# Fitting a minibinder to D,D-heptose 1,7-bisphosphate phosphatase

The binder covers a mixed surface on bacterial D,D-heptose 1,7-bisphosphate phosphatase: the face of one helix, the strand beside it, a second helix bearing arginines, and a nearby hydrophobic patch that extends into a loop. All structures here are models, and each verdict on whether binding rises, falls or holds comes from computation rather than measurement.

Target sequence: MSGTRKAAFLDRDGVINIDHGYVYRWEDFEFVPGAVAAMRRLQEAGYLLVVVTNQSGIGRGMYGETDFQRLSAQLHEHLAAQGVRLAAIEHCPHLPDAQLPVYRIRCDCRKPAPGMLLRAARVLDIDLGGSVMFGDKASDIEAAQGAEVGRAFLLTPNGQGPLPELPPGLEASIAQSLAAAVDQLLTRR

Starting binder, 64 residues: NEDDEGDESAEEKAKRQERLRLLASELLSLVQTFAMQNLSGDDAKELRIAGGKVHERMLELIAQ

Predicted starting complex, target first:
């Protein structure tokens, strides 16, 4: 049976925070303008908020799992203080050419594979067909399509610059930022 | 020698280690979700950090 709860799957870097490259410390974590307010609006509309993020810096040895968990805890606490509650933070530390051998795995969780979305859906009883994905890369859209998520938005990285072009074979709405995408989503319902 | 027909080949050992690494990743995900669904404040932060440390130790042991 499919799940009963709709979710908003959110890429982290470039969507929630400015992608400064391998962000793993709270002091380097800078929110994209309007992202927190957009997340609150999604929550108010009944979406579980689920972060799904490739974190290849771990496999590359640039930071560790404990660094990522510490940052994630600080993010969760900061958002909760503003009335925004993340339901899950899924990450993938793997890549085929990881510098650290224990992460050199061809896994099913690294986007564009759908594994992080499918795992969250299993654990949280998510209705994937009633859910939405927001990402700034084609791999985010492909992961959503592979998980059969009902809607996807391809965003301009960091909410700054020209609107992205959707690669052939992928289906998504286009928006400047998470805030703009949420406006589109909620006014078309 | 490199292979021992009695238990497992080097290829079989590598596949077992890969399965264990994927299992360790799954367990970490479950711990993190549990913390986010059921705990708040310092307890949640402490559990998430401890989960990461346990995970890294598991990967070290699997590599042996």
């Amino acid at each position: 049976m499919s799940g009963t709860r709709k979710a908003a799957f959110l890429d982290r870097d470039g969507v929630i925070n400015i992608d400064h490259g391998y962000v793993y410390r709270w002091e380097d974590f800078e929110f994209v303008p309007g992202a927190v307010a957009a997340m609150r609006r999604l929550q108010e509309a009944g979406y579980l908020l689920v972060v799904v993020t490739n974190q290849s810096g771990i496999g590359r040895g640039m930071y560790g799992e404990t660094d990522f968990q510490r940052l994630s805890a600080q993010l969760h606490e900061h958002l909760a203080a503003q009335g925004v509650r993340l339901a899950a933070i899924e990450h993938c530390p793997h890549l085929p050419d990881a510098q650290l051998p224990v992460y050199r795995i061809r896994c099913d969780c690294r986007k564009p594979a759908p594994g992080m979305l499918l795992r969250a859906a299993r654990v949280l009883d998510i209705d994937l067909g009633g859910s939405v994905m927001f990402g700034d890369k084609a791999s985010d859209i492909e992961a959503a399509q592979g998980a059969e998520v009902g809607r996807a938005f391809l965003l301009t990285p960091n909410g700054q610059g020209p609107l992205p072009e959707l690669p052939p074979g992928l289906e998504a709405s286009i928006a400047q930022s998470l805030a703009a995408a949420v406006d589109q989503l909620l006014t078309r319902r | 020698n490199e292979d021992d027909e009695g238990d497992e080949s080097a290829e079989e050992k590598a596949k077992r280690q890969e399965r264990l690494r994927l299992l360790a990743s799954e367990l970490l995900s479950l711990v993190q979700t549990f913390a986010m669904q059921n705990l708040s404040g310092d307890d949640a932060k402490e559990l998430r950090i401890a989960g990461g440390k346990v995970h890294e130790r598991m990967l070290e042991l699997i590599a042996q």

The binder's helix 2 runs from the target's Val102 and Ile105, past Arg119, to the strand around Ala88. Its helix 3 lies along the target helix from Glu65 to Ala73. Every change is made in the binder, and each trial is compared with the baseline, the best design up to that point.

## Helix 3 and the adjoining face of helix 2

Trial 1, His55→Met + Glu56→Arg, is predicted to destabilize the complex severely. In the baseline, both residues rest against the target's Glu65, and Glu56 hydrogen-bonds to the backbone of Glu65 and Thr66. The variant has no reliable placement on the target. Arginine cannot accept hydrogen bonds as a carboxylate does, which may matter, but the two changes cannot be judged separately.

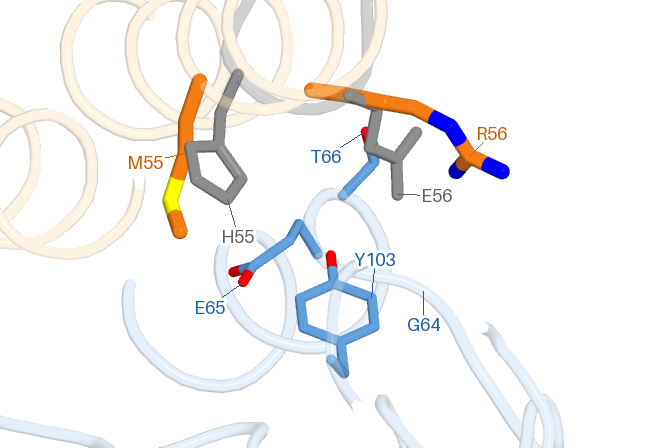
His55→Met + Glu56→Arg near the target's Glu65 and Thr66, with old side chains in gray, new ones in orange and target residues in blue. Throughout, dashed lines are the polar contacts of just the one model drawn; only those that persist from model to model count as bonds in the text.

In trial 2, Arg48→Met is expected to help greatly, and it enters the baseline. Arginine lies against the target's Ala73, whereas methionine covers both Ser72 and Ala73. A flexible, uncharged chain probably fits over these small residues without the cost of partly burying a charge. Elsewhere, the binder's Gln32 gains contact with the target's Ile89, while Glu18 and Leu22 leave Ile105 and Ser29 loses its hydrogen bond to Arg119.

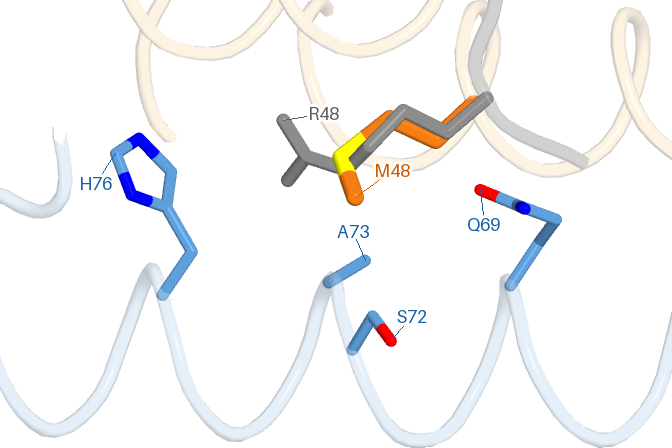
Arg48→Met beside the target's Gln69, Ser72, Ala73 and His76.

Trial 3 combines Thr33→Ile + Ile49→Asp and is predicted to be very damaging. Baseline Thr33 only grazes the target's Ala87, Ala88, Val123 and Leu124, while Ile49 leans on Arg70. No dependable binding arrangement emerges. Aspartate might seem a natural partner for arginine, but it removes nonpolar surface and is poor at sustaining a helix, either of which could contribute.

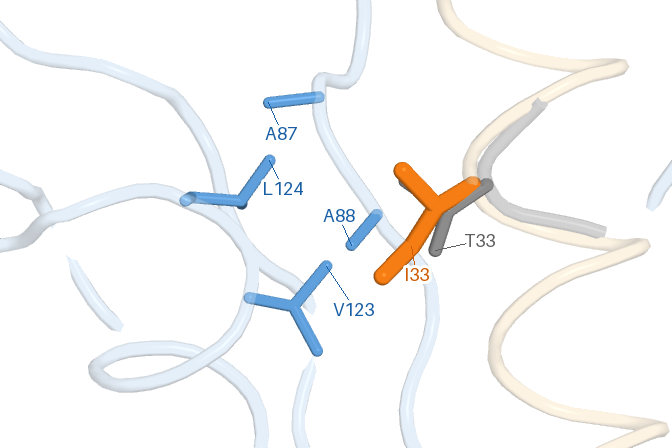
Thr33→Ile, overlaid on the baseline pose, near the target's Ala87, Ala88, Val123 and Leu124.

Lys45→Trp + Glu56→His, in trial 4, is expected to hurt badly. Tryptophan extends the lysine's contact with the target's Ala73 to Arg70 and Gln74. Histidine, however, makes no lasting contact, giving up the hydrogen bonds from Glu56 to the Glu65 and Thr66 backbone and to the Thr66 side chain. The binder's Glu26 also loses its salt bridge to the target's Arg119. The added aromatic surface apparently cannot repay these polar losses.

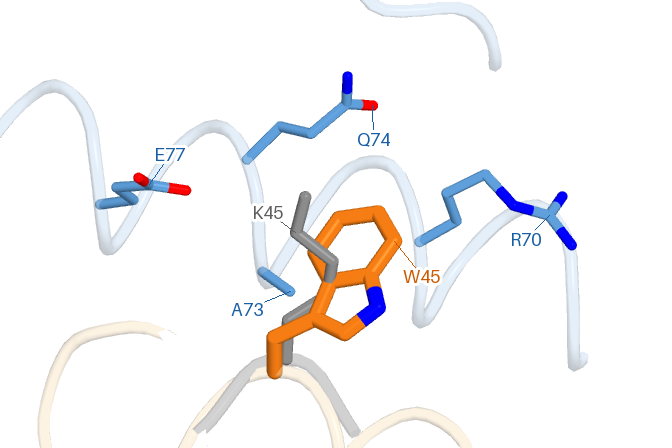
Lys45→Trp beside the target's Arg70, Ala73, Gln74 and Glu77.

For trial 5, Met36→His + Glu56→Arg, the prediction is a strongly destabilized complex. Met36 normally nestles among the target's His76, Leu86, Ala88 and Ile89, and its backbone hydrogen-bonds to Arg85. A rigid, polar ring seems ill suited to that largely hydrophobic site. Still, the variant cannot be placed with confidence, and Arg56, shared with trial 1, could be responsible.

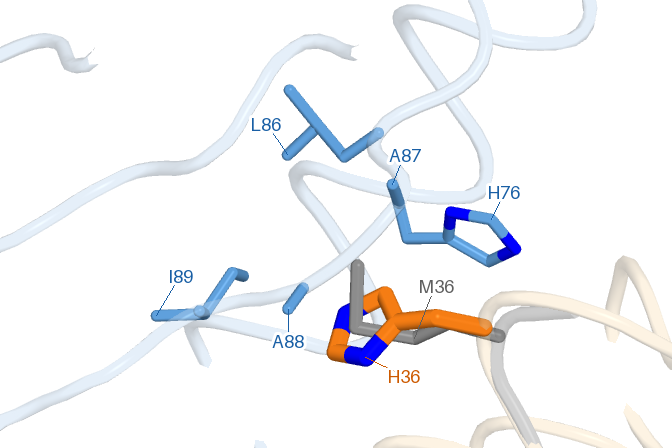
Met36→His, superimposed on the baseline pose, among the target's His76, Leu86, Ala88 and Ile89.

Trial 6, Met48→Leu + Ile49→Glu, is predicted to be highly damaging. The original pair covers the target's Ser72, Ala73 and Arg70, and the new pair yields no trustworthy pose. Branched leucine may fit less well than methionine. Alternatively, since this trial and trial 3 both make position 49 acidic, the target's Arg70 may be better met by nonpolar packing than by an opposite charge.

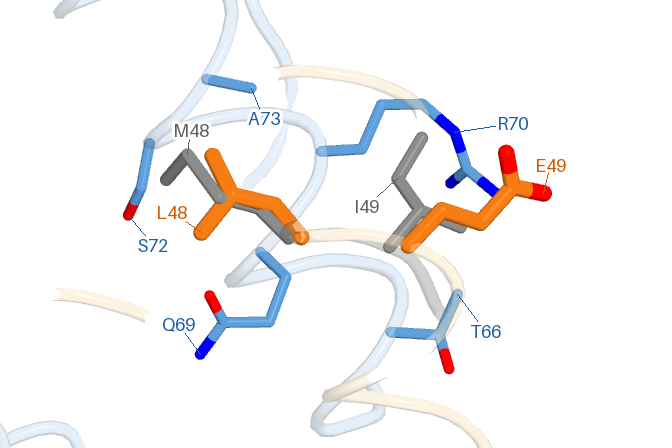
Met48→Leu + Ile49→Glu, mapped onto the baseline pose, facing the target's Gln69, Arg70, Ser72 and Ala73.

## The loop patch and the middle of the interface

Arg21→Gln, in trial 7, is predicted to be tolerated, with no clear gain, so the baseline keeps arginine. The helix 2 side chain trades contact with the target's Val102 for contact with His94 and Ile105, including a hydrogen bond to His94. The binder's Glu18 and Leu22 also return to Ile105. The even outcome suggests that this position does not need a positive charge.

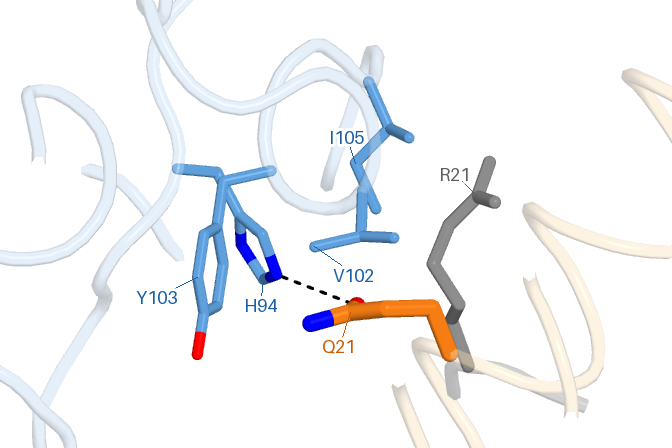
Arg21→Gln near the target's His94, Val102 and Ile105.

Trial 8 introduces Ser25→Met + Met36→Glu, which is expected to hurt considerably. Baseline Ser25 just brushes the target's His94 and Arg119, and Met36 fills the site by Leu86 and Ile89. The variant's position on the target is uncertain. Burying a carboxylate at 36 is a plausible cause, although methionine could also be too large at 25.

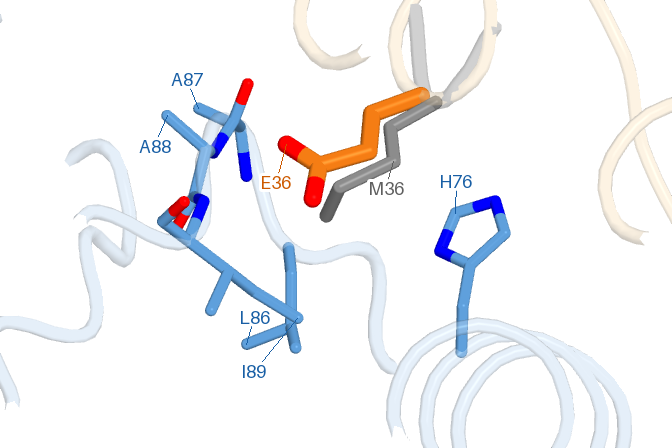
Met36→Glu, overlaid on the baseline pose, among the target's His76, Leu86, Ala88 and Ile89.

With Ile49→Val + Lys53→Glu, trial 9 is predicted to destabilize the complex sharply. Ile49 and Lys53 lie against the target's Arg70 and Thr66, respectively, and no convincing pose survives their replacement. Valine has less reach than isoleucine, and glutamate reverses a charge in the neighborhood of the target's Glu65. Either could weaken the seating of helix 3.

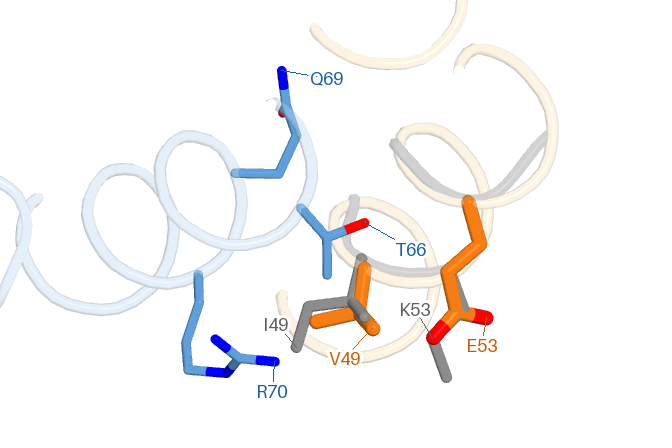
Ile49→Val + Lys53→Glu, superimposed on the baseline pose, opposite the target's Thr66, Gln69 and Arg70.

Trial 10, Thr33→Ile + Gly52→Ala, is predicted to be advantageous and becomes the baseline. Both original residues scarcely reach the target. Isoleucine now fits against its Ala88 and Val123, and alanine against Glu65, Thr66 and Gln69. Both seem to fill gaps, and alanine also favors a helix more than glycine does, though neither can be credited alone.

The binder's Glu18 and Leu22 regain the target's Ile105, while Lys53 leaves Thr66 and Glu56 leaves Glu65. Because Ile33 is accommodated here, Asp49 becomes the likelier problem in trial 3.

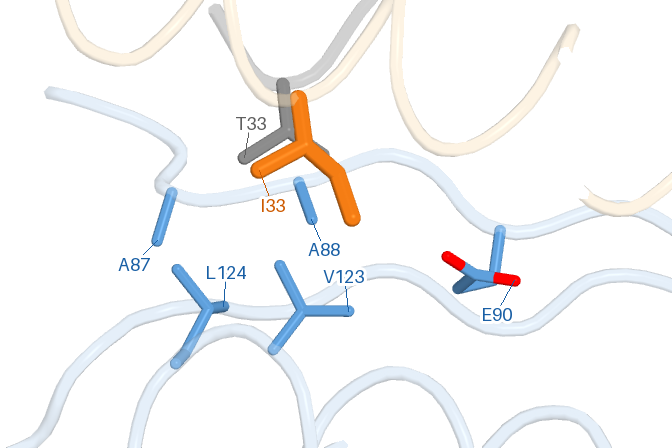
Thr33→Ile beside the target's Ala87, Ala88, Val123 and Leu124.

In trial 11, Arg21→Met + Gln37→Asn is expected to help, and both changes are carried forward. Methionine keeps the contacts that arginine now makes with the target's Val102 and Ile105, offering them an uncharged partner. Asparagine preserves the hydrogen bond to the target's Ala87 backbone but no longer reaches Leu124.

Backbone hydrogen bonds also appear between binder Glu18 and target Arg106, binder Met36 and target His76, and binder Glu56 and target Glu65, while the Glu26 salt bridge to Arg119 disappears. The predicted gain may be spread across these adjustments.

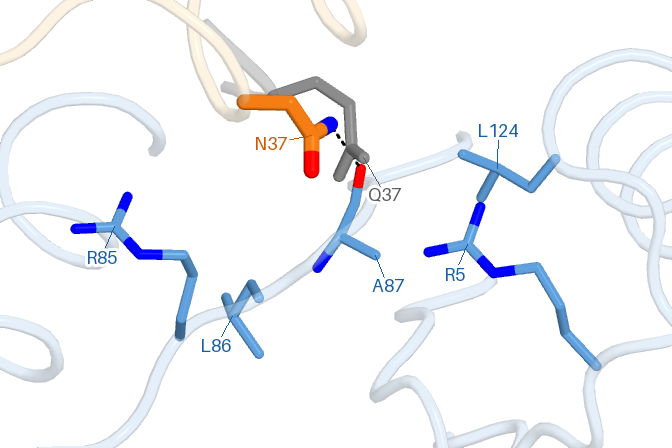
Gln37→Asn near the target's Arg85, Leu86, Ala87 and Leu124.

## Between the target's helix and strand

Trial 12, Gln32→Met, is predicted to be damaging. Glutamine links two parts of the target, hydrogen-bonding to Gln69 on the helix and to the Ile89 backbone on the strand, while also resting against Ile89. Methionine keeps only a packing contact with Gln69. The binder's Glu56 gains hydrogen bonds to the target's Thr66 and Glu26 recovers its salt bridge, but these apparently do not replace the amide's link.

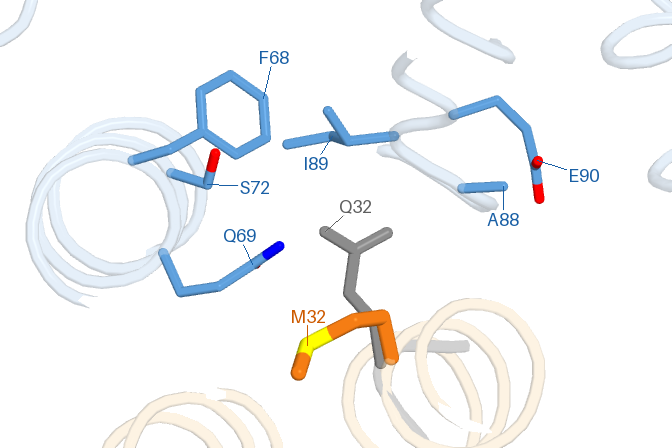
Gln32→Met among the target's Phe68, Gln69, Ser72 and Ile89.

Gln32→Leu, in trial 13, is expected to hurt a great deal. Leucine likewise touches the target's Gln69 while losing the hydrogen bonds and the Ile89 contact. Together, the two trials suggest that this site needs a polar group. The contacts do not explain why leucine fares worse than methionine, though its branched shape may be harder to fit.

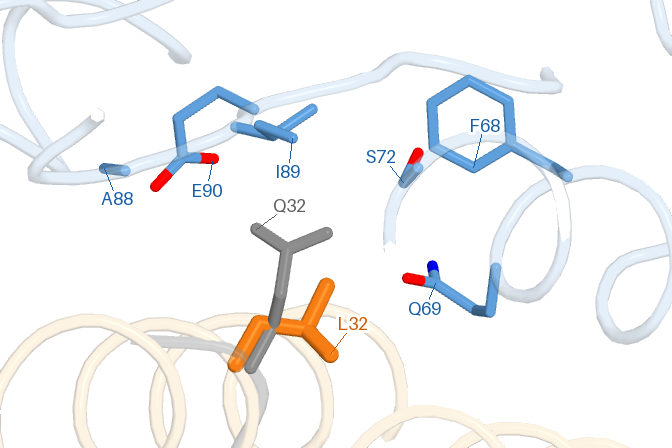
Gln32→Leu among the target's Phe68, Gln69, Ser72 and Ile89.

## Nonpolar contacts along both binder helices

Trial 14 makes Ile33→Gly + Ala52→Ser and is predicted to destabilize the complex markedly. Glycine gives up the contacts with the target's Ala88 and Val123, and may loosen helix 2. Serine retains alanine's contacts and adds a hydrogen bond to the target's Thr66. Further off, the binder's Glu18 detaches from Ile105 and Arg106. Lost packing at 33 is the more obvious explanation, but serine is not tested alone.

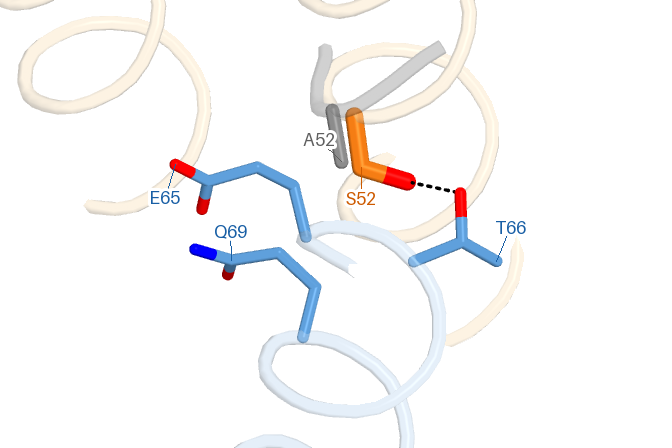
Ala52→Ser against the target's Glu65, Thr66 and Gln69.

In trial 15, Met48→Gln is predicted to be very damaging. Glutamine still touches the target's Ala73 but loses Ser72, leaving the same limited contact that arginine had. Since glutamine and methionine are similar in length, the result suggests that nonpolar character matters here as well as reach.

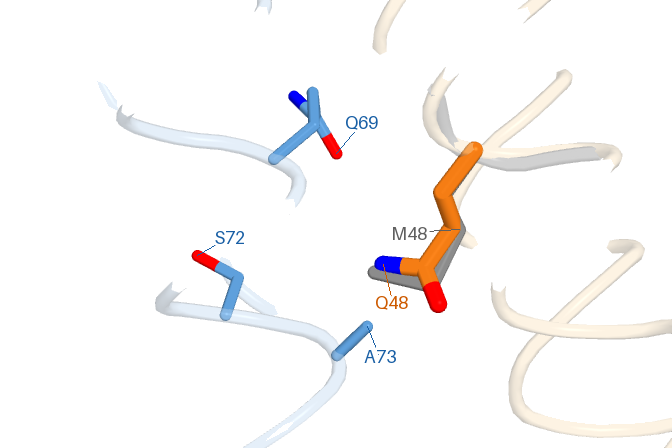
Met48→Gln beside the target's Gln69, Ser72 and Ala73.

Trial 16, Met21→Val + Met48→Gln, is expected to hurt, and the baseline stands. Valine maintains methionine's contacts with the target's Val102 and Ile105, while Gln48 again misses Ser72. The predicted loss is smaller than with Gln48 alone, so valine may partly compensate. The binder's Leu28 gains contact with the target's Glu65 and Glu56 hydrogen-bonds to Thr66, but the unchanged contacts at 21 offer no direct explanation.

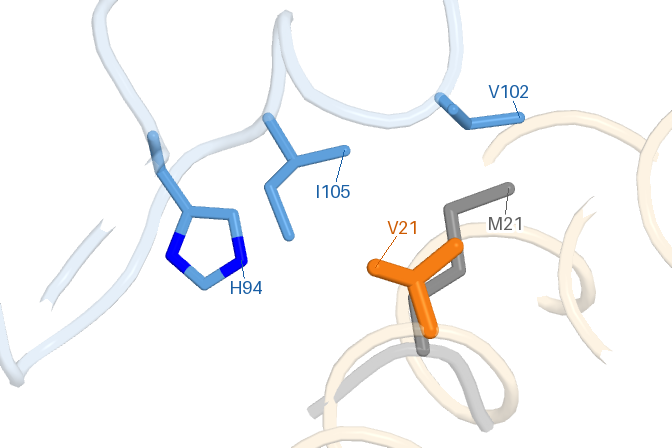
Met21→Val near the target's His94, Val102 and Ile105.

## What the target asks of a binder

The best design comes from trial 11 and carries Arg21→Met + Thr33→Ile + Gln37→Asn + Arg48→Met + Gly52→Ala. It is predicted to be strongly advantageous relative to the start, and its interface is modelled with confidence.

Final binder: NEDDEGDESAEEKAKRQERLMLLASELLSLVQIFAMNNLSGDDAKELMIAGAKVHERMLELIAQ

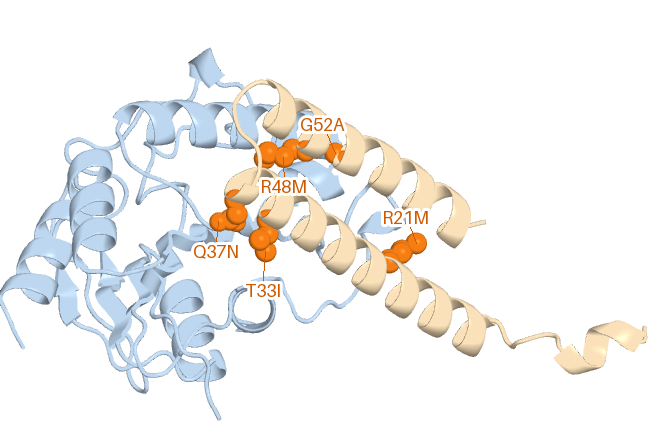
The whole final complex, with the target in pale blue, the binder in pale orange and side chains that differ from the start as orange spheres.

The clearest predicted preferences, each supported by single changes, are methionine at binder position 48, covering the target's Ser72 and Ala73, and glutamine at 32, linking the target's Gln69 to the Ile89 backbone. The predictions disfavor arginine or glutamine at 48, and methionine or leucine at 32.

With less certainty, because the changes come in pairs, they favor nonpolar side chains at several other binder positions: Ile33 against the target's Ala88 and Val123, Met36 by Leu86 and Ile89, Ile49 along Arg70, and a small Ala52 by Thr66. They also favor keeping Glu56 as a hydrogen-bond acceptor near the target's Glu65 and Thr66, and an amide at 37 for the Ala87 backbone. Position 21 appears more flexible, with methionine a good match for the target's Val102 and Ile105.

The predictions argue against combinations that place an acid at 49 or 53, a polar or charged residue at 36, glycine at 33, or arginine or histidine at 56. Overall, they favor closely fitted nonpolar side chains, with polar groups kept where they meet the target's backbone.